The target is the phage infection protein from Lactobacillaceae, possibly a single domain of it: MEADKVKAIFSTDEDGYITGYQQEFWDGKEWQTPFDTTDAVEVAPGDIDTIVMGATKLIDGQFVLDTSKQAELEAEANKVIPTPEQQMINALGLQNAQLAAKVTTLTEKLGGES

The starting design is a 75-residue minibinder: SNMRIYIAGPGGRKVQLDVDLPDDVDYSDDELMEILDEVLREQDPEYASASEEERRRMIKRAVELVQLIRERRRR

The site centers on a target strand. Binder strand 1 pairs with it through backbone hydrogen bonds from Y6 to target Y21 and from A8 to target T19. K14, on binder strand 2, reaches target Y21, I48 and M53, while binder helix 3 lies across target I9 and T19 through Q22. All structures are computed, and each effect on binding is a judgment drawn from the modelled interface, not a measurement. Mutations are made in the binder, each on the best design so far, called the parent sequence.

In trial 1, R72->Q is predicted to be neutral. R72, on binder helix 3, rests against target I9 and forms a salt bridge with target D39, whereas glutamine only grazes them. The salt bridge therefore seems to add little. The starting design remains the parent sequence.

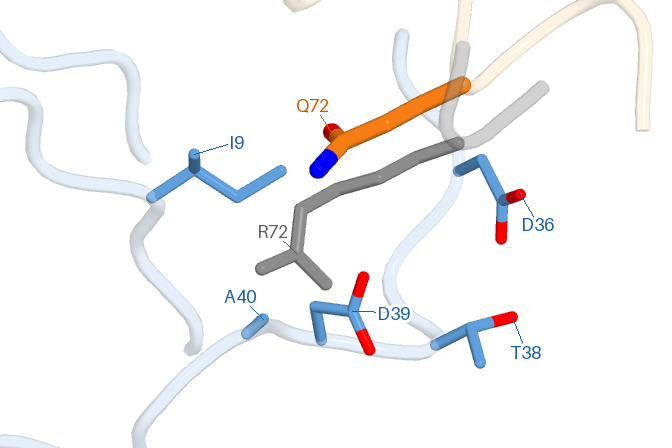
R72->Q, with the old side chain in gray, the new one in orange, and target residues including I9, D36 and D39 in blue. Dashes in these pictures mark polar contacts in a single prediction; the discussion ignores those that don't recur across predictions.

Trial 2 makes P10->V/R72->L, and predicted binding is unchanged. On binder strand 1, valine brushes target A77 as lightly as proline does. Leucine 72 keeps the nonpolar contact with target I9 but gives up the salt bridge, again suggesting that this charge is dispensable. Neither mutation is kept.

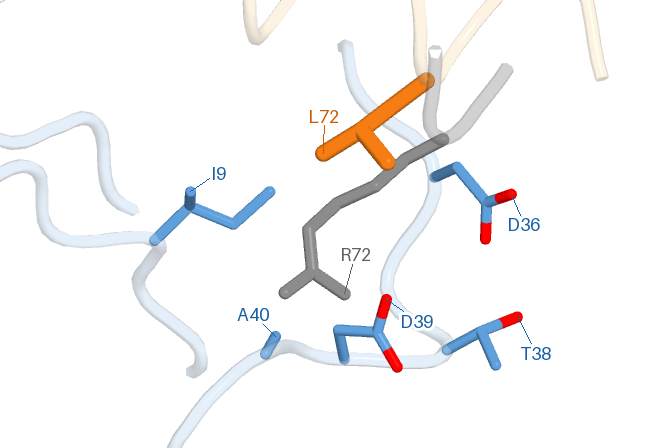
R72->L beside target I9, D36 and D39.

With R61->H in trial 3, computed binding goes up. Both side chains lie against target T19 from binder helix 3. A compact ring may suit the small threonine better than a long, flexible arginine, but the contacts do not explain the gain. H61 enters the parent sequence.

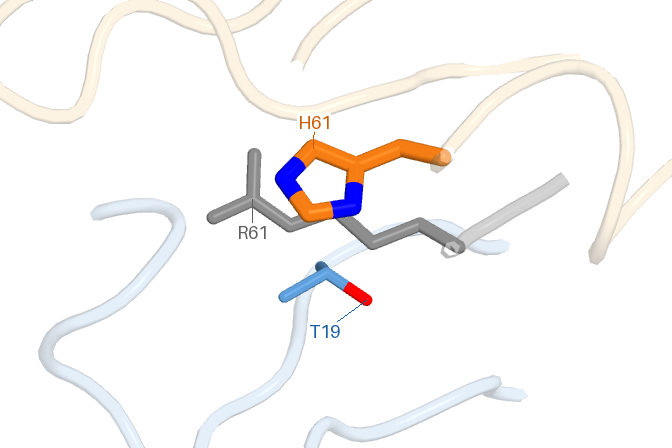
R61->H beside target T19.

Trial 4, K14->L/I69->V, is predicted to be deleterious. Binder K14 hydrogen-bonds to target Y21 and the backbone of target I48, and lies along target Y21 and M53. Leucine has no side-chain donor and retains only the packing against Y21. Valine 69, on helix 3, still meets target Q22. The lost lysine contacts are the likelier cause, although the mutations are not separated. Both are discarded.

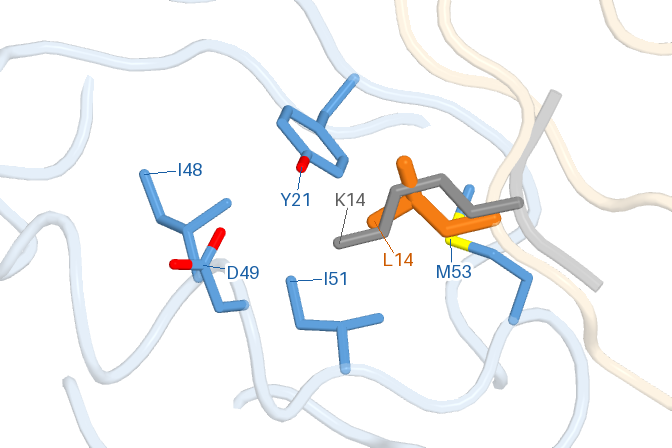
K14->L among target Y21, I48, I51 and M53.

In trial 5, A8->G/R72->G leaves predicted binding unchanged. Binder position 8 loses its backbone hydrogen bond to target T19 and most of its contact with target T19 and M53. Position 72 gives up target I9, the D39 salt bridge and a hydrogen bond to the D36 backbone. The contacts do not reveal why so much loss is tolerated, and the parent sequence stays the same.

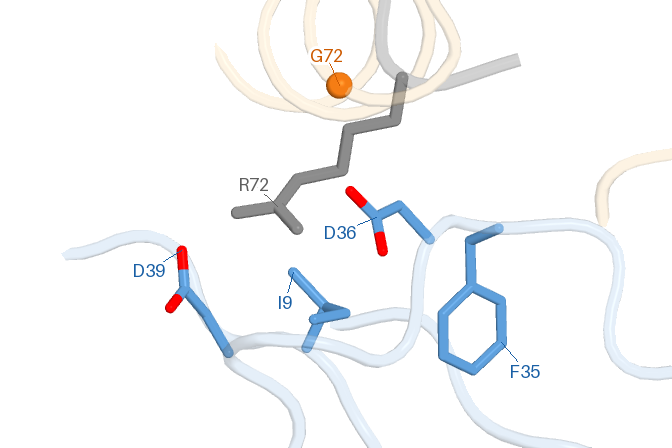
R72->G near target I9, D36 and D39.

Trial 6 introduces L65->F/R72->Q, and predicted binding is improved. From binder helix 3, leucine 65 covers target G20 and Y21, and phenylalanine extends this to target I9, F10, S11 and Q22. Glutamine 72 largely withdraws from the interface, and packing is also lost between binder Y6 and target Q23 and between binder I69 and target Q22. Because R72->Q alone is neutral in trial 1, the gain probably comes from the broad ring filling space over target G20, which has no side chain. Both mutations are carried forward.

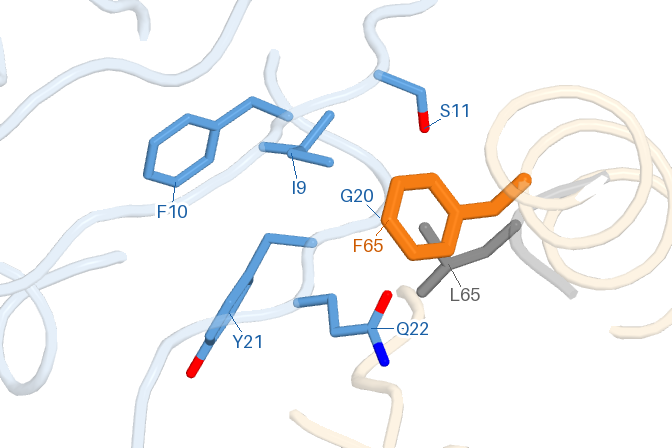
L65->F with target I9, F10, S11, G20, Y21 and Q22.

In trial 7, I5->R is predicted to be strongly beneficial. Isoleucine 5, on binder strand 1, only skims target Y21 and Q22. Arginine both lies against Q22 and hydrogen-bonds to it, a good match for a polar glutamine. Nearby, binder M3 gains a backbone hydrogen bond to target Q22, and binder R4 gains backbone pairing and packing with target Q23. The arginine thus appears to help extend the strand pairing, and it joins the parent sequence.

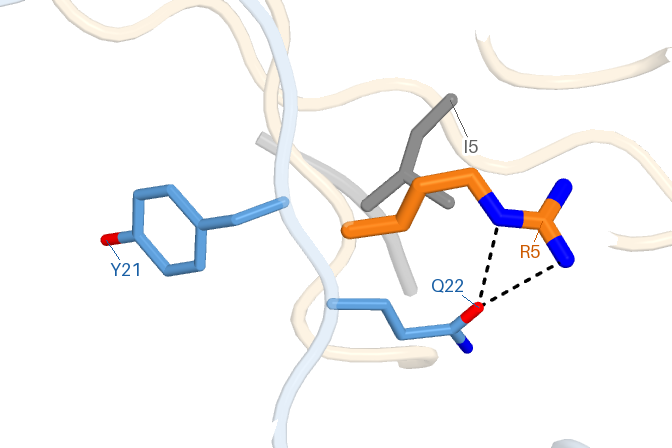
I5->R beside target Y21 and Q22.

Trial 8 makes R5->T/K14->V, and computed binding goes down sharply. Threonine touches target Q22 without a hydrogen bond, and binder M3 and R4 lose their new contacts. Valine still meets target Y21 and M53 but lacks the lysine's hydrogen bonds and its reach to target I51. Binder Y6 and I69 regain their earlier packing, apparently too little to compensate. Either mutation could contribute, and neither is kept.

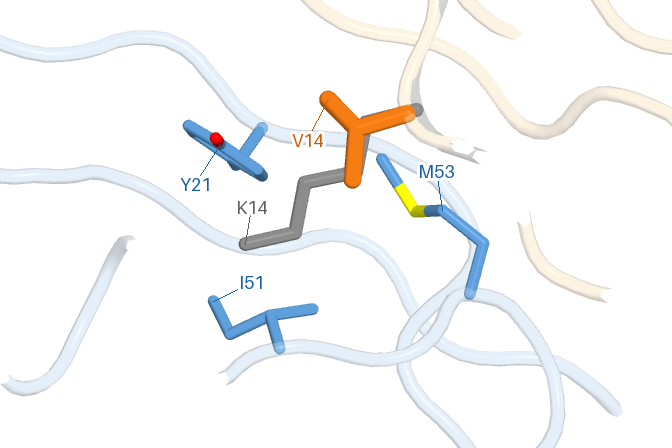
K14->V near target Y21, I51 and M53, with the old binder laid onto the new pose.

With L68->F/R73->L in trial 9, predicted binding is reduced. Both helix 3 positions gain nonpolar contacts: phenylalanine 68 adds target I9 to S11, and leucine 73 settles on target F35, whereas arginine only brushes target P34 and D36. However, binder F65 loses target I9, so the two rings may compete for one patch. The cause is not isolated, and the pair is dropped.

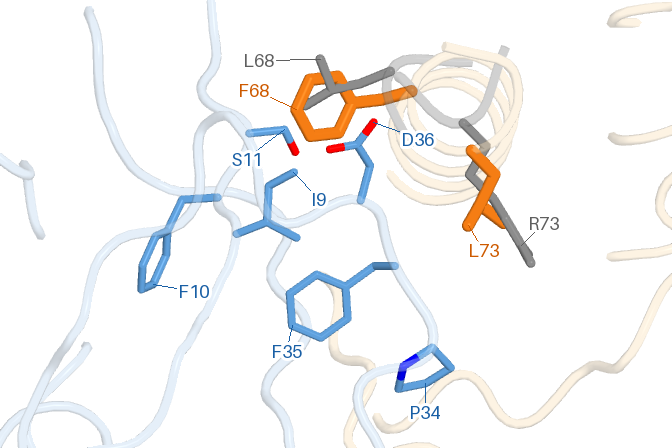
L68->F/R73->L with target I9, S11, P34, F35 and D36.

Trial 10 tests R5->T alone, which is predicted to be deleterious. Here threonine hydrogen-bonds to target Q22 but no longer packs against it, and binder M3 loses its backbone bond to that residue. A hydrogen bond alone seems unable to replace arginine, so R5 stays. The drop is smaller than in trial 8, suggesting that K14->V adds its own cost there.

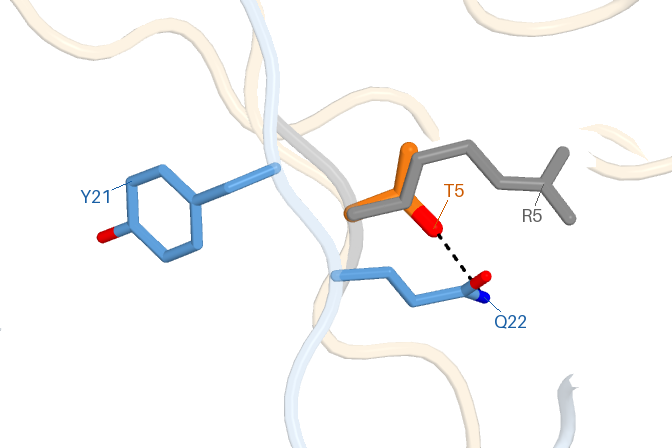
R5->T beside target Y21 and Q22.

In trial 11, H61->E is predicted to be neutral. Glutamate lies against target T19 as histidine does, while binder Q72 gains contact with target D36 and binder L68 loses target S11. Position 61 apparently needs no ring, and the earlier gain may instead reflect removal of arginine's length or positive charge. H61 is retained.

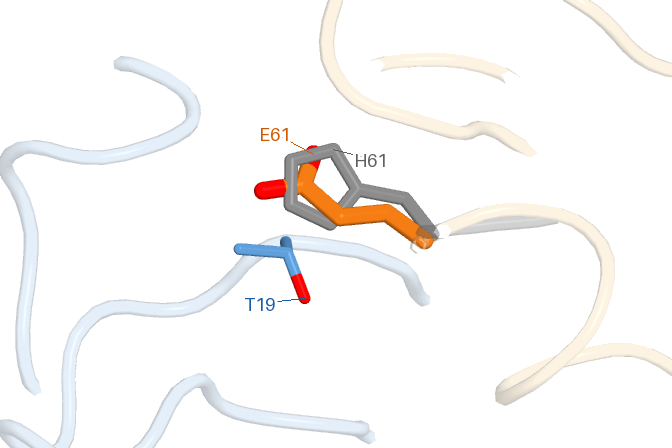
H61->E beside target T19.

Trial 12 makes G12->R, and computed binding goes down. Glycine 12, on binder strand 2, shares a backbone hydrogen bond with target M53. Arginine loses that bond, although it contacts target V52, L73 and E74 and forms a salt bridge with E74. Glycine may permit a backbone geometry worth more than these additions, and it stays in the parent sequence.

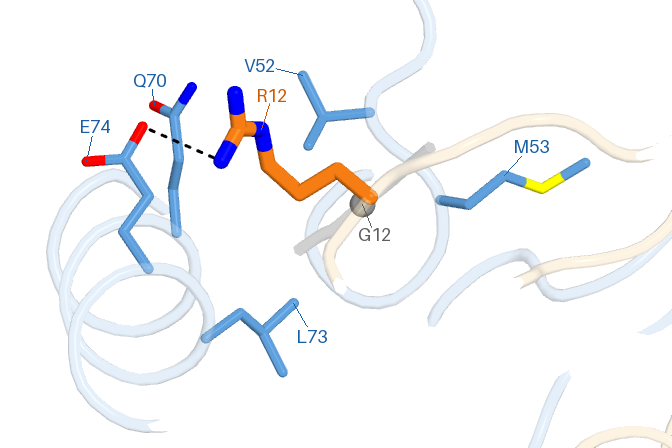
G12->R among target V52, M53, L73 and E74.

With R5->L in trial 13, predicted binding is greatly reduced. Leucine rests on target Q22, but its side chain cannot hydrogen-bond. The backbone bonds from binder M3 and R4 to target Q22 and Q23 disappear, although binder I69 regains target Q22. Together with trial 10, this suggests that position 5 needs both packing and polar bonding. The mutation is rejected.

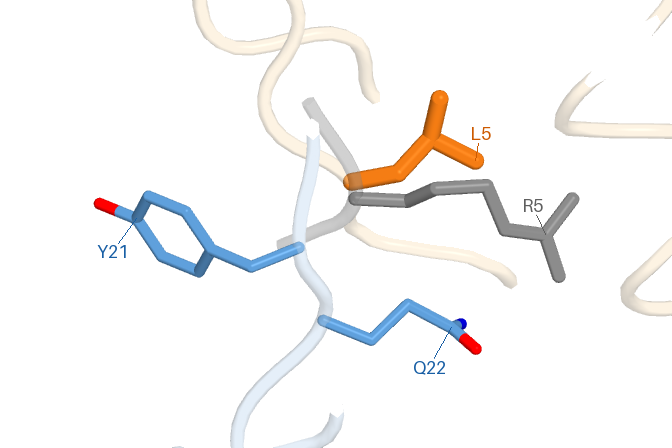
R5->L beside target Y21 and Q22.

Trial 14, P10->M, is predicted to be strongly deleterious. Binder P10 makes only glancing contact with target A77, and the variant cannot be placed reliably on the target, so contacts offer no explanation. Valine is tolerated here in trial 2, which hints that the end of strand 1 suits compact, conformationally restricted residues. Proline is kept.

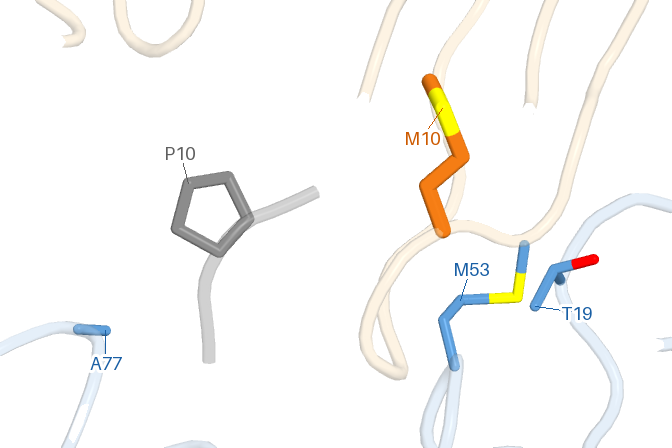
P10->M near target T19, M53 and A77, with the variant laid onto the earlier design's pose.

In trial 15, M3->R/R75->K reduces predicted binding. Both positions lie in the binder's terminal loops. Position 3 keeps its backbone bond to target Q22, but lysine 75 does not maintain arginine's salt bridge with target D39, which hydrogen-bonds to binder Q72 instead. The lost bridge is a plausible cause, though M3->R cannot be excluded. The parent sequence is unchanged.

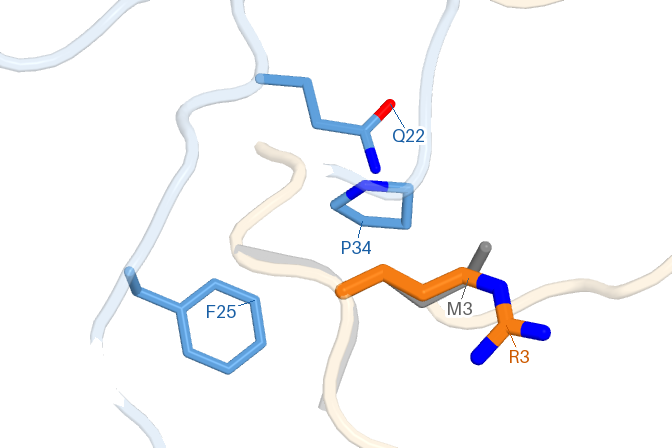
M3->R near target Q22, F25 and P34.

Trial 16 makes R57->A, and predicted binding is unchanged. Alanine removes a salt bridge between binder helix 3 and target E76 and makes no stable contact of its own. As at position 72, the ion pair seems to add little, perhaps because water competes for both charges. The mutation is not adopted.

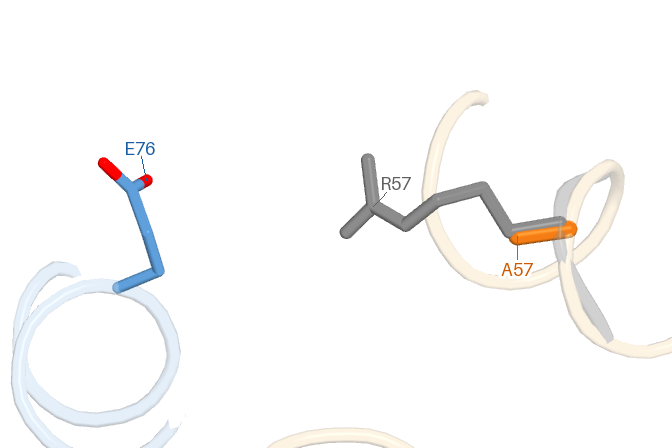
R57->A beside target E76.

With R13->F in trial 17, computed binding goes down steeply. R13, on binder strand 2, scarcely reaches target M53, and the variant has no dependable modelled placement. The contacts leave the loss unexplained, although phenylalanine may disturb the strand that presents binder G12 and K14. R13 is retained.

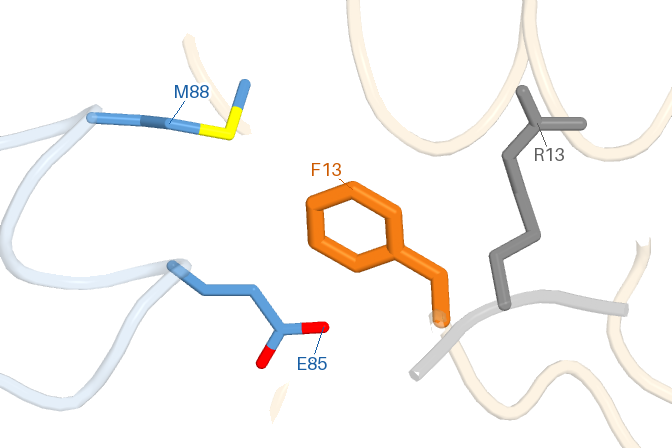
R13->F with target E85 and M88.

The best design overall carries I5->R/R61->H/L65->F/R72->Q, with a confidently modelled interface and predicted binding greatly improved over the start: SNMRRYIAGPGGRKVQLDVDLPDDVDYSDDELMEILDEVLREQDPEYASASEEERRRMIKHAVEFVQLIREQRRR

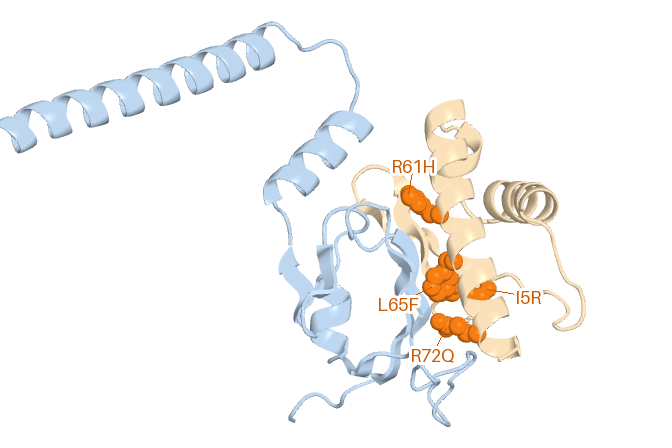
The whole final complex, with the target in pale blue, the binder in pale orange and side chains that differ from the start as orange spheres.

The predictions favor a binder that pairs its backbone with the target strand from T19 to Q23, here through R4, Y6 and A8. Arginine does best among the residues tried at binder position 5, where it both packs against and hydrogen-bonds to target Q22. On helix 3, they favor a broad aromatic at position 65, over target G20 and its neighbors, and histidine or glutamate over arginine at position 61. On strand 2, they favor glycine at position 12 for the backbone bond to target M53, and probably lysine at position 14, whose long chain and amino group engage target Y21 and the I48 backbone.

The predictions disfavor short or purely nonpolar replacements for binder R5, and probably for K14. Methionine at position 10, arginine at 12, phenylalanine at 13 and the pair L68->F/R73->L also lower computed binding, so a lightly contacting position is not always free to change, and added contacts do not ensure a gain. The salt bridges from binder positions 57 and 72 appear dispensable, while the one from R75 to target D39 may be worth preserving.